Biochemist: The target is a DUF86 domain-containing protein from Lactobacillales: MRSQSLETDIAYLKDMVLYLDKAVAVLDKARRYNLPLDDDMVVDSIAMNLGQVGEQLSLGKLSEEVKQKYSDRINWVQIKGFRNFIYHNYSNLNFKIVEGILKESVPKTKESLYSIIRELEGEL

The starting antibody Fv, numbered sequentially along each chain, is: VH: QVQLVESGGGVVQPGRSLRLSCAASGFTFSSYKMHWVRQAPGKGLEWVAVIGYDGSFKYSVDSVKGRFTISRDNSKNTLFLQMNSLRAEDTAVYYCAKFIELGGGVSERDVWGQGTTVTVSS VL: QSVLTQPPSVSAAPGQKVTISCSGSSSNNGDGEVSWYQQLPGTAPKLLIYDNNERASGIPDRFSGSKSGTSTTLGITGLQTGDEADYYCGTPIDYYLIYVFGGGTKLTVL

The two are predicted to dock like this:
Amino acid sequence: MRSQSLETDIAYLKDMVLYLDKAVAVLDKARRYNLPLDDDMVVDSIAMNLGQVGEQLSLGKLSEEVKQKYSDRINWVQIKGFRNFIYHNYSNLNFKIVEGILKESVPKTKESLYSIIRELEGEL
Amino acid sequence: QVQLVESGGGVVQPGRSLRLSCAASGFTFSSYKMHWVRQAPGKGLEWVAVIGYDGSFKYSVDSVKGRFTISRDNSKNTLFLQMNSLRAEDTAVYYCAKFIELGGGVSERDVWGQGTTVTVSS
Amino acid sequence: QSVLTQPPSVSAAPGQKVTISCSGSSSNNGDGEVSWYQQLPGTAPKLLIYDNNERASGIPDRFSGSKSGTSTTLGITGLQTGDEADYYCGTPIDYYLIYVFGGGTKLTVL
């Protein structure tokens, strides 16, 4: 049974975009100040923002109806796991991969989220 | 139709260089990461390298790091692999490929070229 | 790091059914869509299955794919001698940044 309005689902999707933007902004800030990506504060800030992206997918937030409708555009399971991925790979020191995800995979995810948001807004 | 065509393979001596090319058509090239995959004779498929959408991000397998450089020219829909300091173990068929993207569309999932052969022998 | 595990070989008689498993684990990598490739001797890999269970254009329905958790299976029914080939699974890892392959499975039709 539906638990929430379309406007509420749109708000959760917009929050995901906000937190993706915040994670990328941490990377950009680290570069501006010549902080290494392996700095604990940089990694923790990125991971915290990516955790908030996944939090919007928790039970009682973004609806199952929207997740199912757009499952061919976004792998929701992998997005929910972003935070754990960052912390797990921190000890393996593969920071080029983390940089690549933020520079290449996140923009694609945002494009898909914006497309979904616009389609849902058109239904209002 | 989506198509990838590799070229530039050949027979070379160890320590020499080759430059592979991959011509792409039928899709928006700049919207996809591009990959090189190789297969040594009698062996399995080995992923080699990836290049990001605008070419600024590059990543490769450890065995070729420092020797191979992936690049792209989006204005010509062309992917490149510059292979320097070639070794006998680099002998393989080299494929360019496009793989599924996070949030990508269905119609242009995995696409492979037919491959170009590199043989490194004395 | 990420490893996709396939049996090195499988065999069955013509007309029989085989399955080829692909088991993957990668810490915190999540669940990527699996593709299956057929490689006949001396040829490039050919896409059979994508998105875990979708057949590529022109692939007969006796080829099938399924996924349960991190384990994926290619099924081939009505086995023919022309199916004798190497079979690979592949999946994106690190949030679709890079790609990984299984070690390959040699199918012998006896």

Structural biologist: Every structure and binding outcome here is a computed prediction, not a measurement.

Biochemist: What comes of heavy-chain D110→L with light-chain E33→Y?

Structural biologist: The design ranks worse than the start. Both replacements remove a negative charge, in CDR-H3 and CDR-L1, but neither antibody is placed reliably on the target, so contacts cannot say why.

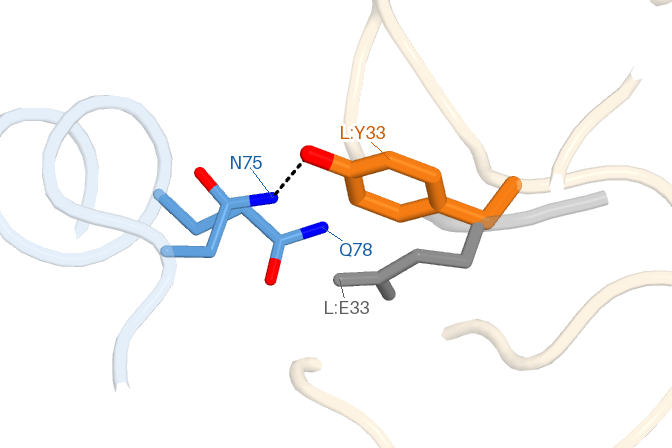
Light-chain E33→Y, old side chain gray and new orange, with target N75 and Q78 in blue. Here and below, any dashes link polar atoms that lie close in one sampled model; the description keeps to bonds found in a majority of the models.

Biochemist: And heavy-chain L102→N and G103→W, with light-chain N28→T and Y95→S?

Structural biologist: Predicted affinity is lower. CDR-H3 trades leucine for a polar amide and flexible glycine for a bulky ring, and the binding mode stays uncertain.

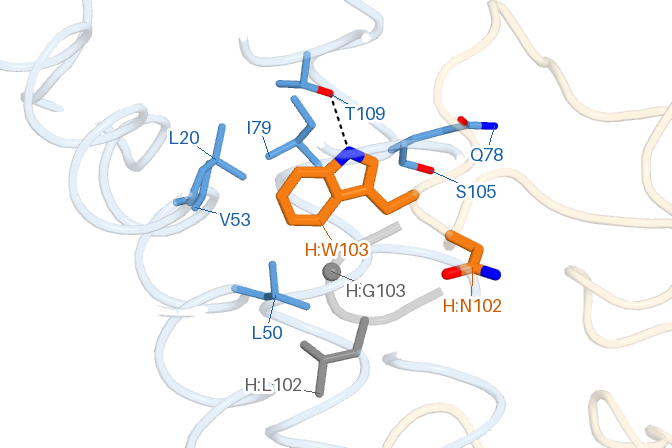
Heavy-chain L102→N and G103→W with target L50, Q78 and I79, the old binder overlaid on the new pose.

Biochemist: What about heavy-chain F57→N and G103→Q, plus light-chain S27→Q and Y96→Q?

Structural biologist: That is expected to hurt. Four loops acquire amides, two at the expense of aromatic rings, with no dependable interface to interpret.

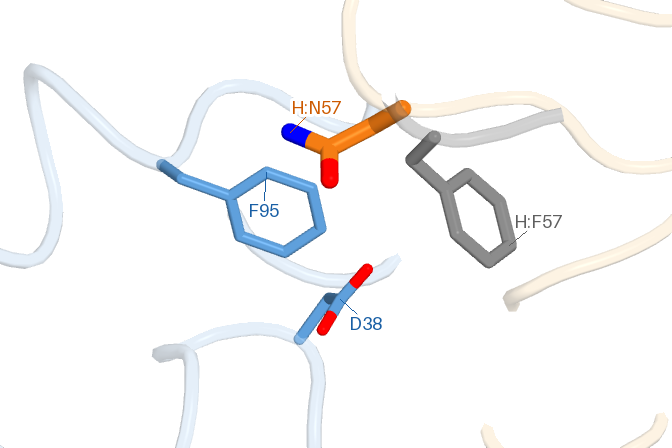
Heavy-chain F57→N with target D38 and F95, the old binder overlaid on the new pose.

Biochemist: Heavy-chain S31→Y and G104→D, with light-chain G30→T?

Structural biologist: A predicted loss. CDR-H1 gains a ring, and removing glycines may restrict CDR-H3 and CDR-L1, but the placement is too doubtful to show a cause.

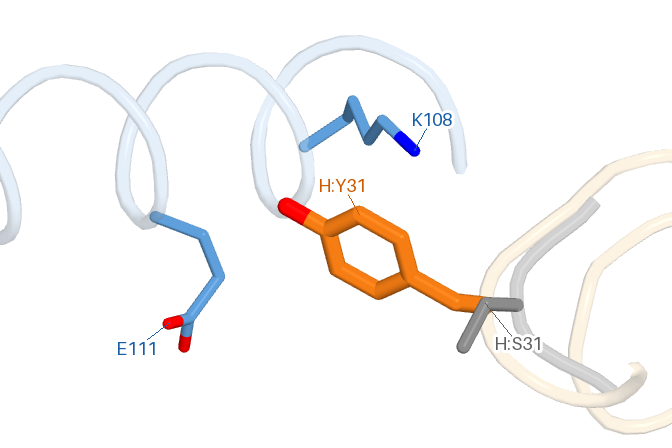
Heavy-chain S31→Y with target K108 and E111.

Biochemist: How do heavy-chain S56→D and F57→R fare with light-chain L97→D?

Structural biologist: Predicted binding is reduced. Charges enter CDR-H2 and CDR-L3, two replacing hydrophobic side chains, and their partners cannot be assigned.

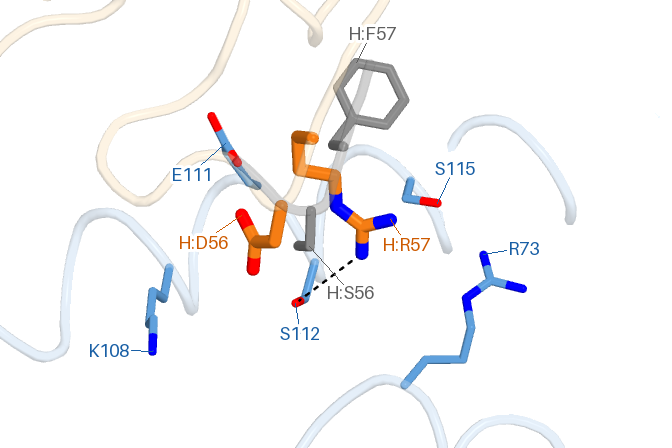
Heavy-chain S56→D and F57→R with target R73, K108 and E111, the old binder overlaid on the new pose.

Biochemist: And heavy-chain S56→E and Y59→H, with light-chain G32→L and L97→V?

Structural biologist: This ranks worse too. Altering CDR-H2, CDR-L1 and CDR-L3 yields no trustworthy pose, and the start remains the running best.

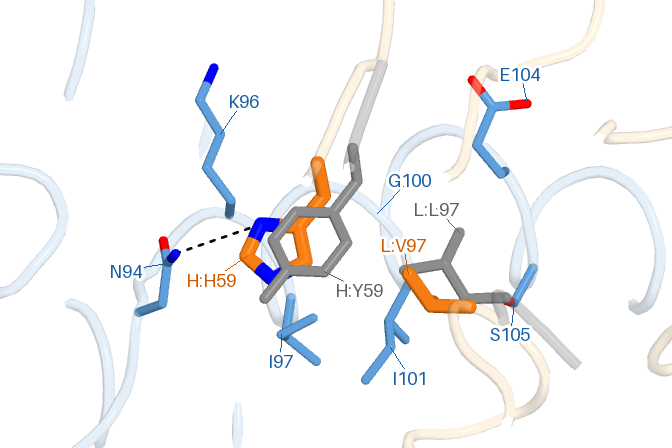
Light-chain L97→V and heavy-chain Y59→H with target N94, I97 and I101.

Biochemist: What about heavy-chain L102→I and V106→S, with light-chain Y96→G?

Structural biologist: A large predicted gain, making this the running best. A well-defined pose appears. In CDR-H3, heavy-chain I102 forms a backbone-to-backbone hydrogen bond with target N75 and rests against Q78 and I79, while heavy-chain S106 hydrogen-bonds to the backbone of target S71. Light-chain G96, in CDR-L3, only grazes target S105. Shedding its ring may let the loop settle, but the three replacements share the credit.

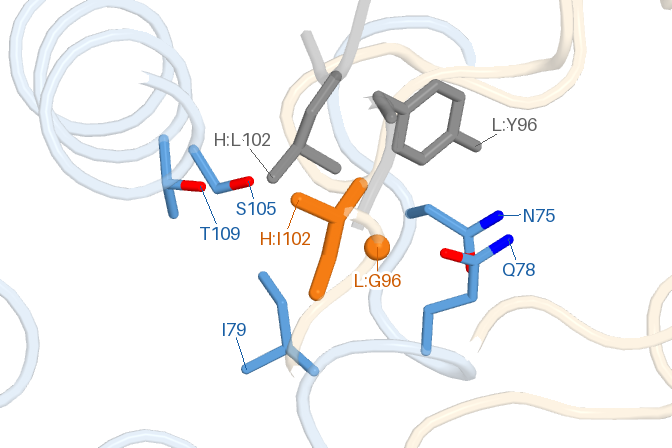
Heavy-chain L102→I and light-chain Y96→G with target N75, Q78, I79 and S105.

Biochemist: On that background, what do heavy-chain I100→N and G103→D do?

Structural biologist: Predicted affinity is higher, and both carry forward. Heavy-chain position 100 stays marginal to the interface. Heavy-chain D103 gives up glycine's backbone hydrogen bond to target S112 and lies against K108, which also gains a salt bridge with heavy-chain E101. Acidic groups plausibly suit that lysine. Heavy-chain Y53 and light-chain Y95 add hydrogen bonds to the target backbone, although heavy-chain I102 loses its packing against target Q78 and I79.

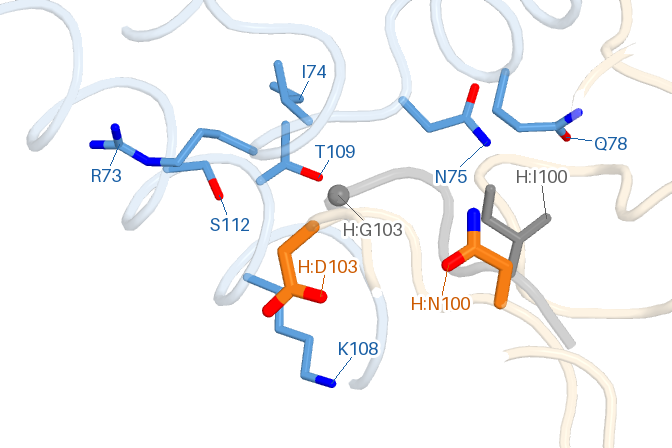
Heavy-chain I100→N and G103→D with target N75, K108 and S112.

Biochemist: Next, heavy-chain F57→M and I102→R, with light-chain Y95→M?

Structural biologist: The design ranks far worse, and its pose becomes unreliable. In the running best, heavy-chain F57 lies across target K96, G100, K103 and E104, and light-chain Y95 nestles among target L50, I79, F82 and I101. Flexible methionines may replace those rings poorly, or arginine may not fit where heavy-chain I102 meets target S105.

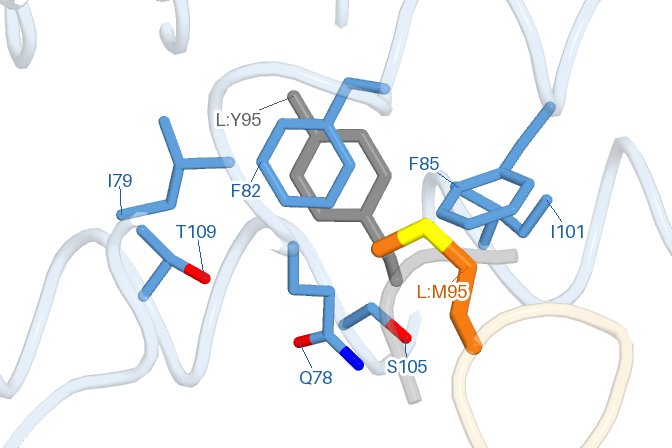
Light-chain Y95→M with target I79, F82 and I101.

Biochemist: Heavy-chain E101→D and I102→N, with light-chain E33→Y?

Structural biologist: Predicted binding is reduced. Heavy-chain D101 loses the salt bridge to target K108, perhaps because aspartate is shorter. Heavy-chain N102 keeps the backbone bond to target N75 but no longer leans on S105. Light-chain Y33 contacts target N75 as well as V77, without rescuing the design.

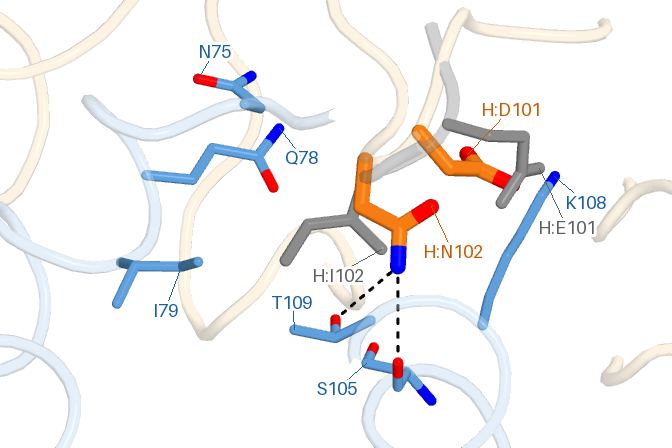
Heavy-chain E101→D and I102→N with target N75, S105 and K108.

Biochemist: What about D54→Y, F57→V and Y59→L, all heavy-chain?

Structural biologist: A large predicted loss, with no clear pose. This removes an acid from beside target E104, which might seem useful. But CDR-H2 also loses the rings covering the target helix from K96 to E104, and smaller aliphatic side chains probably cover it less well.

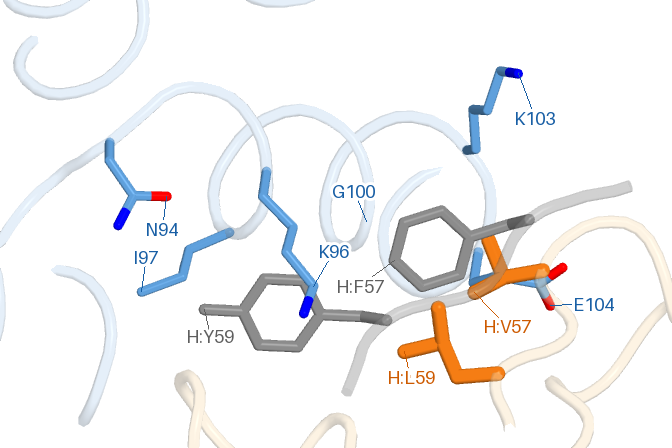
Heavy-chain F57→V and Y59→L with target K96, I97 and E104.

Biochemist: And heavy-chain F57→Y with light-chain S26→R?

Structural biologist: Predicted affinity is much lower. The antibody sits differently, with heavy-chain Y57 against target E111, Y114 and R118, away from phenylalanine's site. Light-chain R26 has no stable partner, whereas serine brushes target N84. The original site may lack room for a hydroxyl, though the arginine could also be responsible.

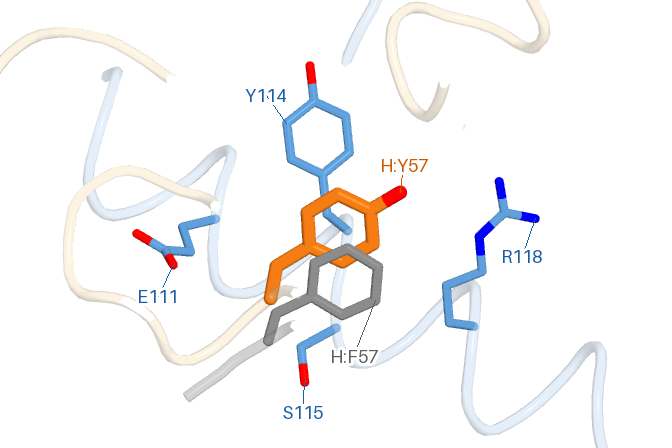
Heavy-chain F57→Y with target E111, Y114 and R118, the old binder overlaid on the new pose.

Biochemist: How about heavy-chain E101→S and I102→L, with light-chain G96→D?

Structural biologist: Together they are expected to hurt badly. The pose shifts, heavy-chain S101 lacks the salt bridge to target K108, and heavy-chain L102 meets target Q78 but loses the backbone bond to N75. Light-chain D96 only skims target Q78, while neighbouring light-chain Y95 moves its hydrogen bonding from target L50 to G81 and F82. Replacing glycine may reshape that loop.

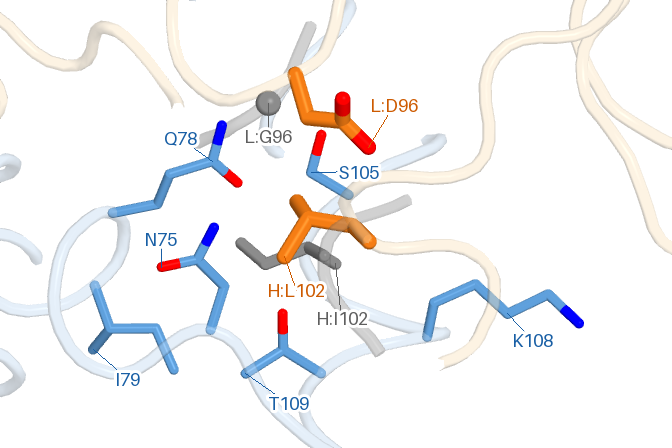
Heavy-chain I102→L and light-chain G96→D with target N75, Q78 and S105.

Biochemist: Heavy-chain G52→S, with light-chain I93→Y and D94→L?

Structural biologist: That ranks far worse. Heavy-chain S52 gains a hydrogen bond to target E104, and both new light-chain residues reach target F85. However, light-chain position 94 leaves target I101, and heavy-chain S31, Y53 and S56 lose hydrogen bonds to target K108, E104 and K103, respectively. The new contacts seem to cost more than they return.

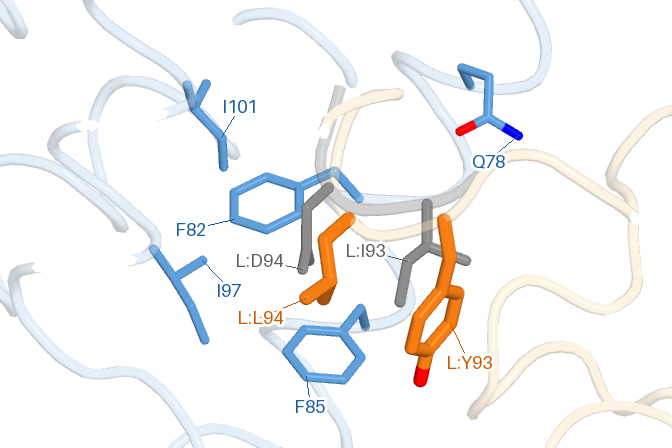
Light-chain I93→Y and D94→L with target F85, I97 and I101.

Biochemist: What follows from heavy-chain Y53→D and I102→L, with light-chain Y95→F?

Structural biologist: Predicted binding is sharply reduced. Heavy-chain D53 forms a salt bridge with target K108, but puts a negative charge beside E104, where the ring previously rests. Light-chain F95 keeps its hydrophobic neighbours but has no hydroxyl for the backbone of target L50. Heavy-chain L102 retains its backbone bond and moves from target S105 to Q78. Repulsion is a plausible cause, though it is not isolated.

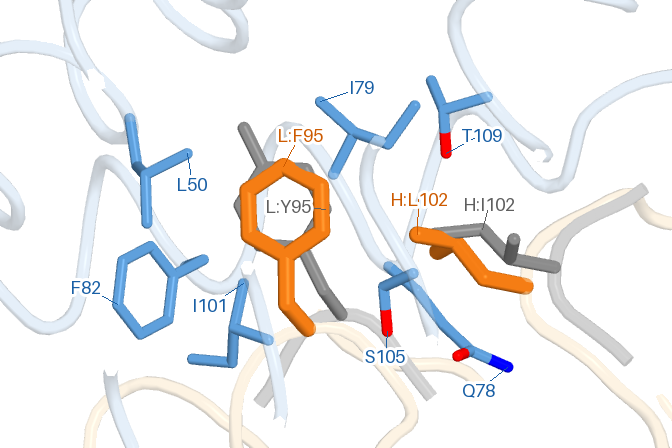
Light-chain Y95→F and heavy-chain I102→L with target L50, Q78 and F82.

Biochemist: And heavy-chain I102→T and D103→G, with light-chain E54→K and P92→G?

Structural biologist: Predicted binding is improved, giving a new running best. Heavy-chain T102 keeps the bond to target N75, adds one to Q78, and fits against I79 and T109. Threonine's hydroxyl and methyl seem suited to this mixed surface. Heavy-chain G103 trades contact with target K108 for its earlier backbone bond to S112. Light-chain K54, in CDR-L2, hydrogen-bonds to target S71, where glutamate has no lasting contact. Light-chain G92 gives up proline's packing and backbone bond with target Q78, while heavy-chain K33 gains hydrogen bonds to target E104 and S105.

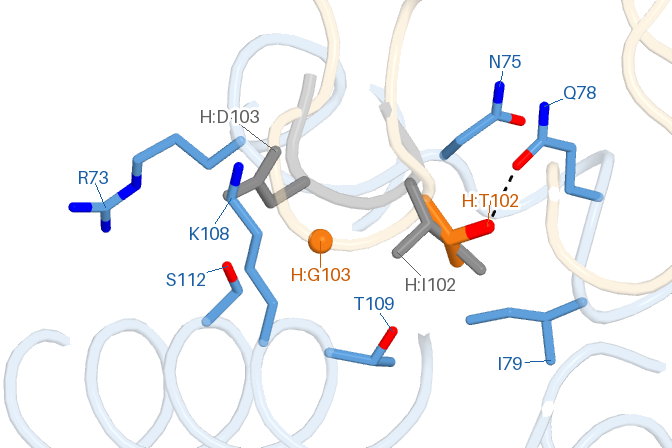
Heavy-chain I102→T and D103→G with target N75, Q78, T109 and S112.

Biochemist: Which design ranks best overall?

Structural biologist: That one, far above the start. It carries heavy-chain I100→N, L102→T and V106→S, and light-chain E54→K, P92→G and Y96→G: VH: QVQLVESGGGVVQPGRSLRLSCAASGFTFSSYKMHWVRQAPGKGLEWVAVIGYDGSFKYSVDSVKGRFTISRDNSKNTLFLQMNSLRAEDTAVYYCAKFNETGGGSSERDVWGQGTTVTVSS VL: QSVLTQPPSVSAAPGQKVTISCSGSSSNNGDGEVSWYQQLPGTAPKLLIYDNNKRASGIPDRFSGSKSGTSTTLGITGLQTGDEADYYCGTGIDYGLIYVFGGGTKLTVL

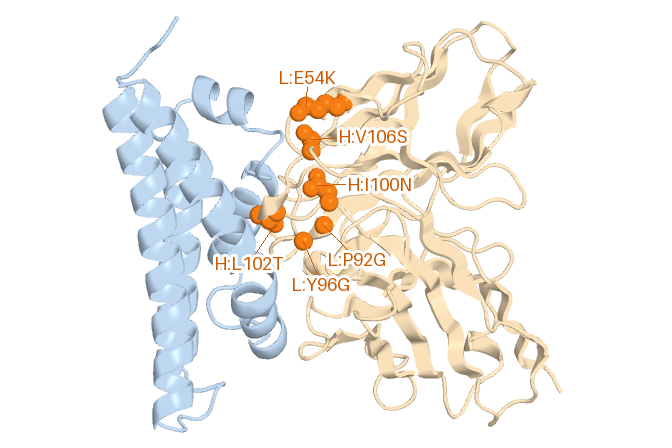
The final complex, target pale blue and binder pale orange, with side chains differing from the start as orange spheres.

Biochemist: So what does this target want from a binder?

Structural biologist: The predictions favor aromatic rings against its helices: light-chain Y95 at target I79, F82 and I101, and heavy-chain Y53, F57 and Y59 along target K96 to E104. In heavy-chain CDR-H3, they favor glutamate at 101 to reach target K108, beta-branched threonine or isoleucine at 102 beside target N75, and serine at 106 against the target's S71–D72 loop. The leading designs also share light-chain G96.

They disfavor replacing those rings, even conservatively, shortening heavy-chain E101, or adding an acid beside target E104. Since the replacements all come in groups, each single-position preference remains an inference.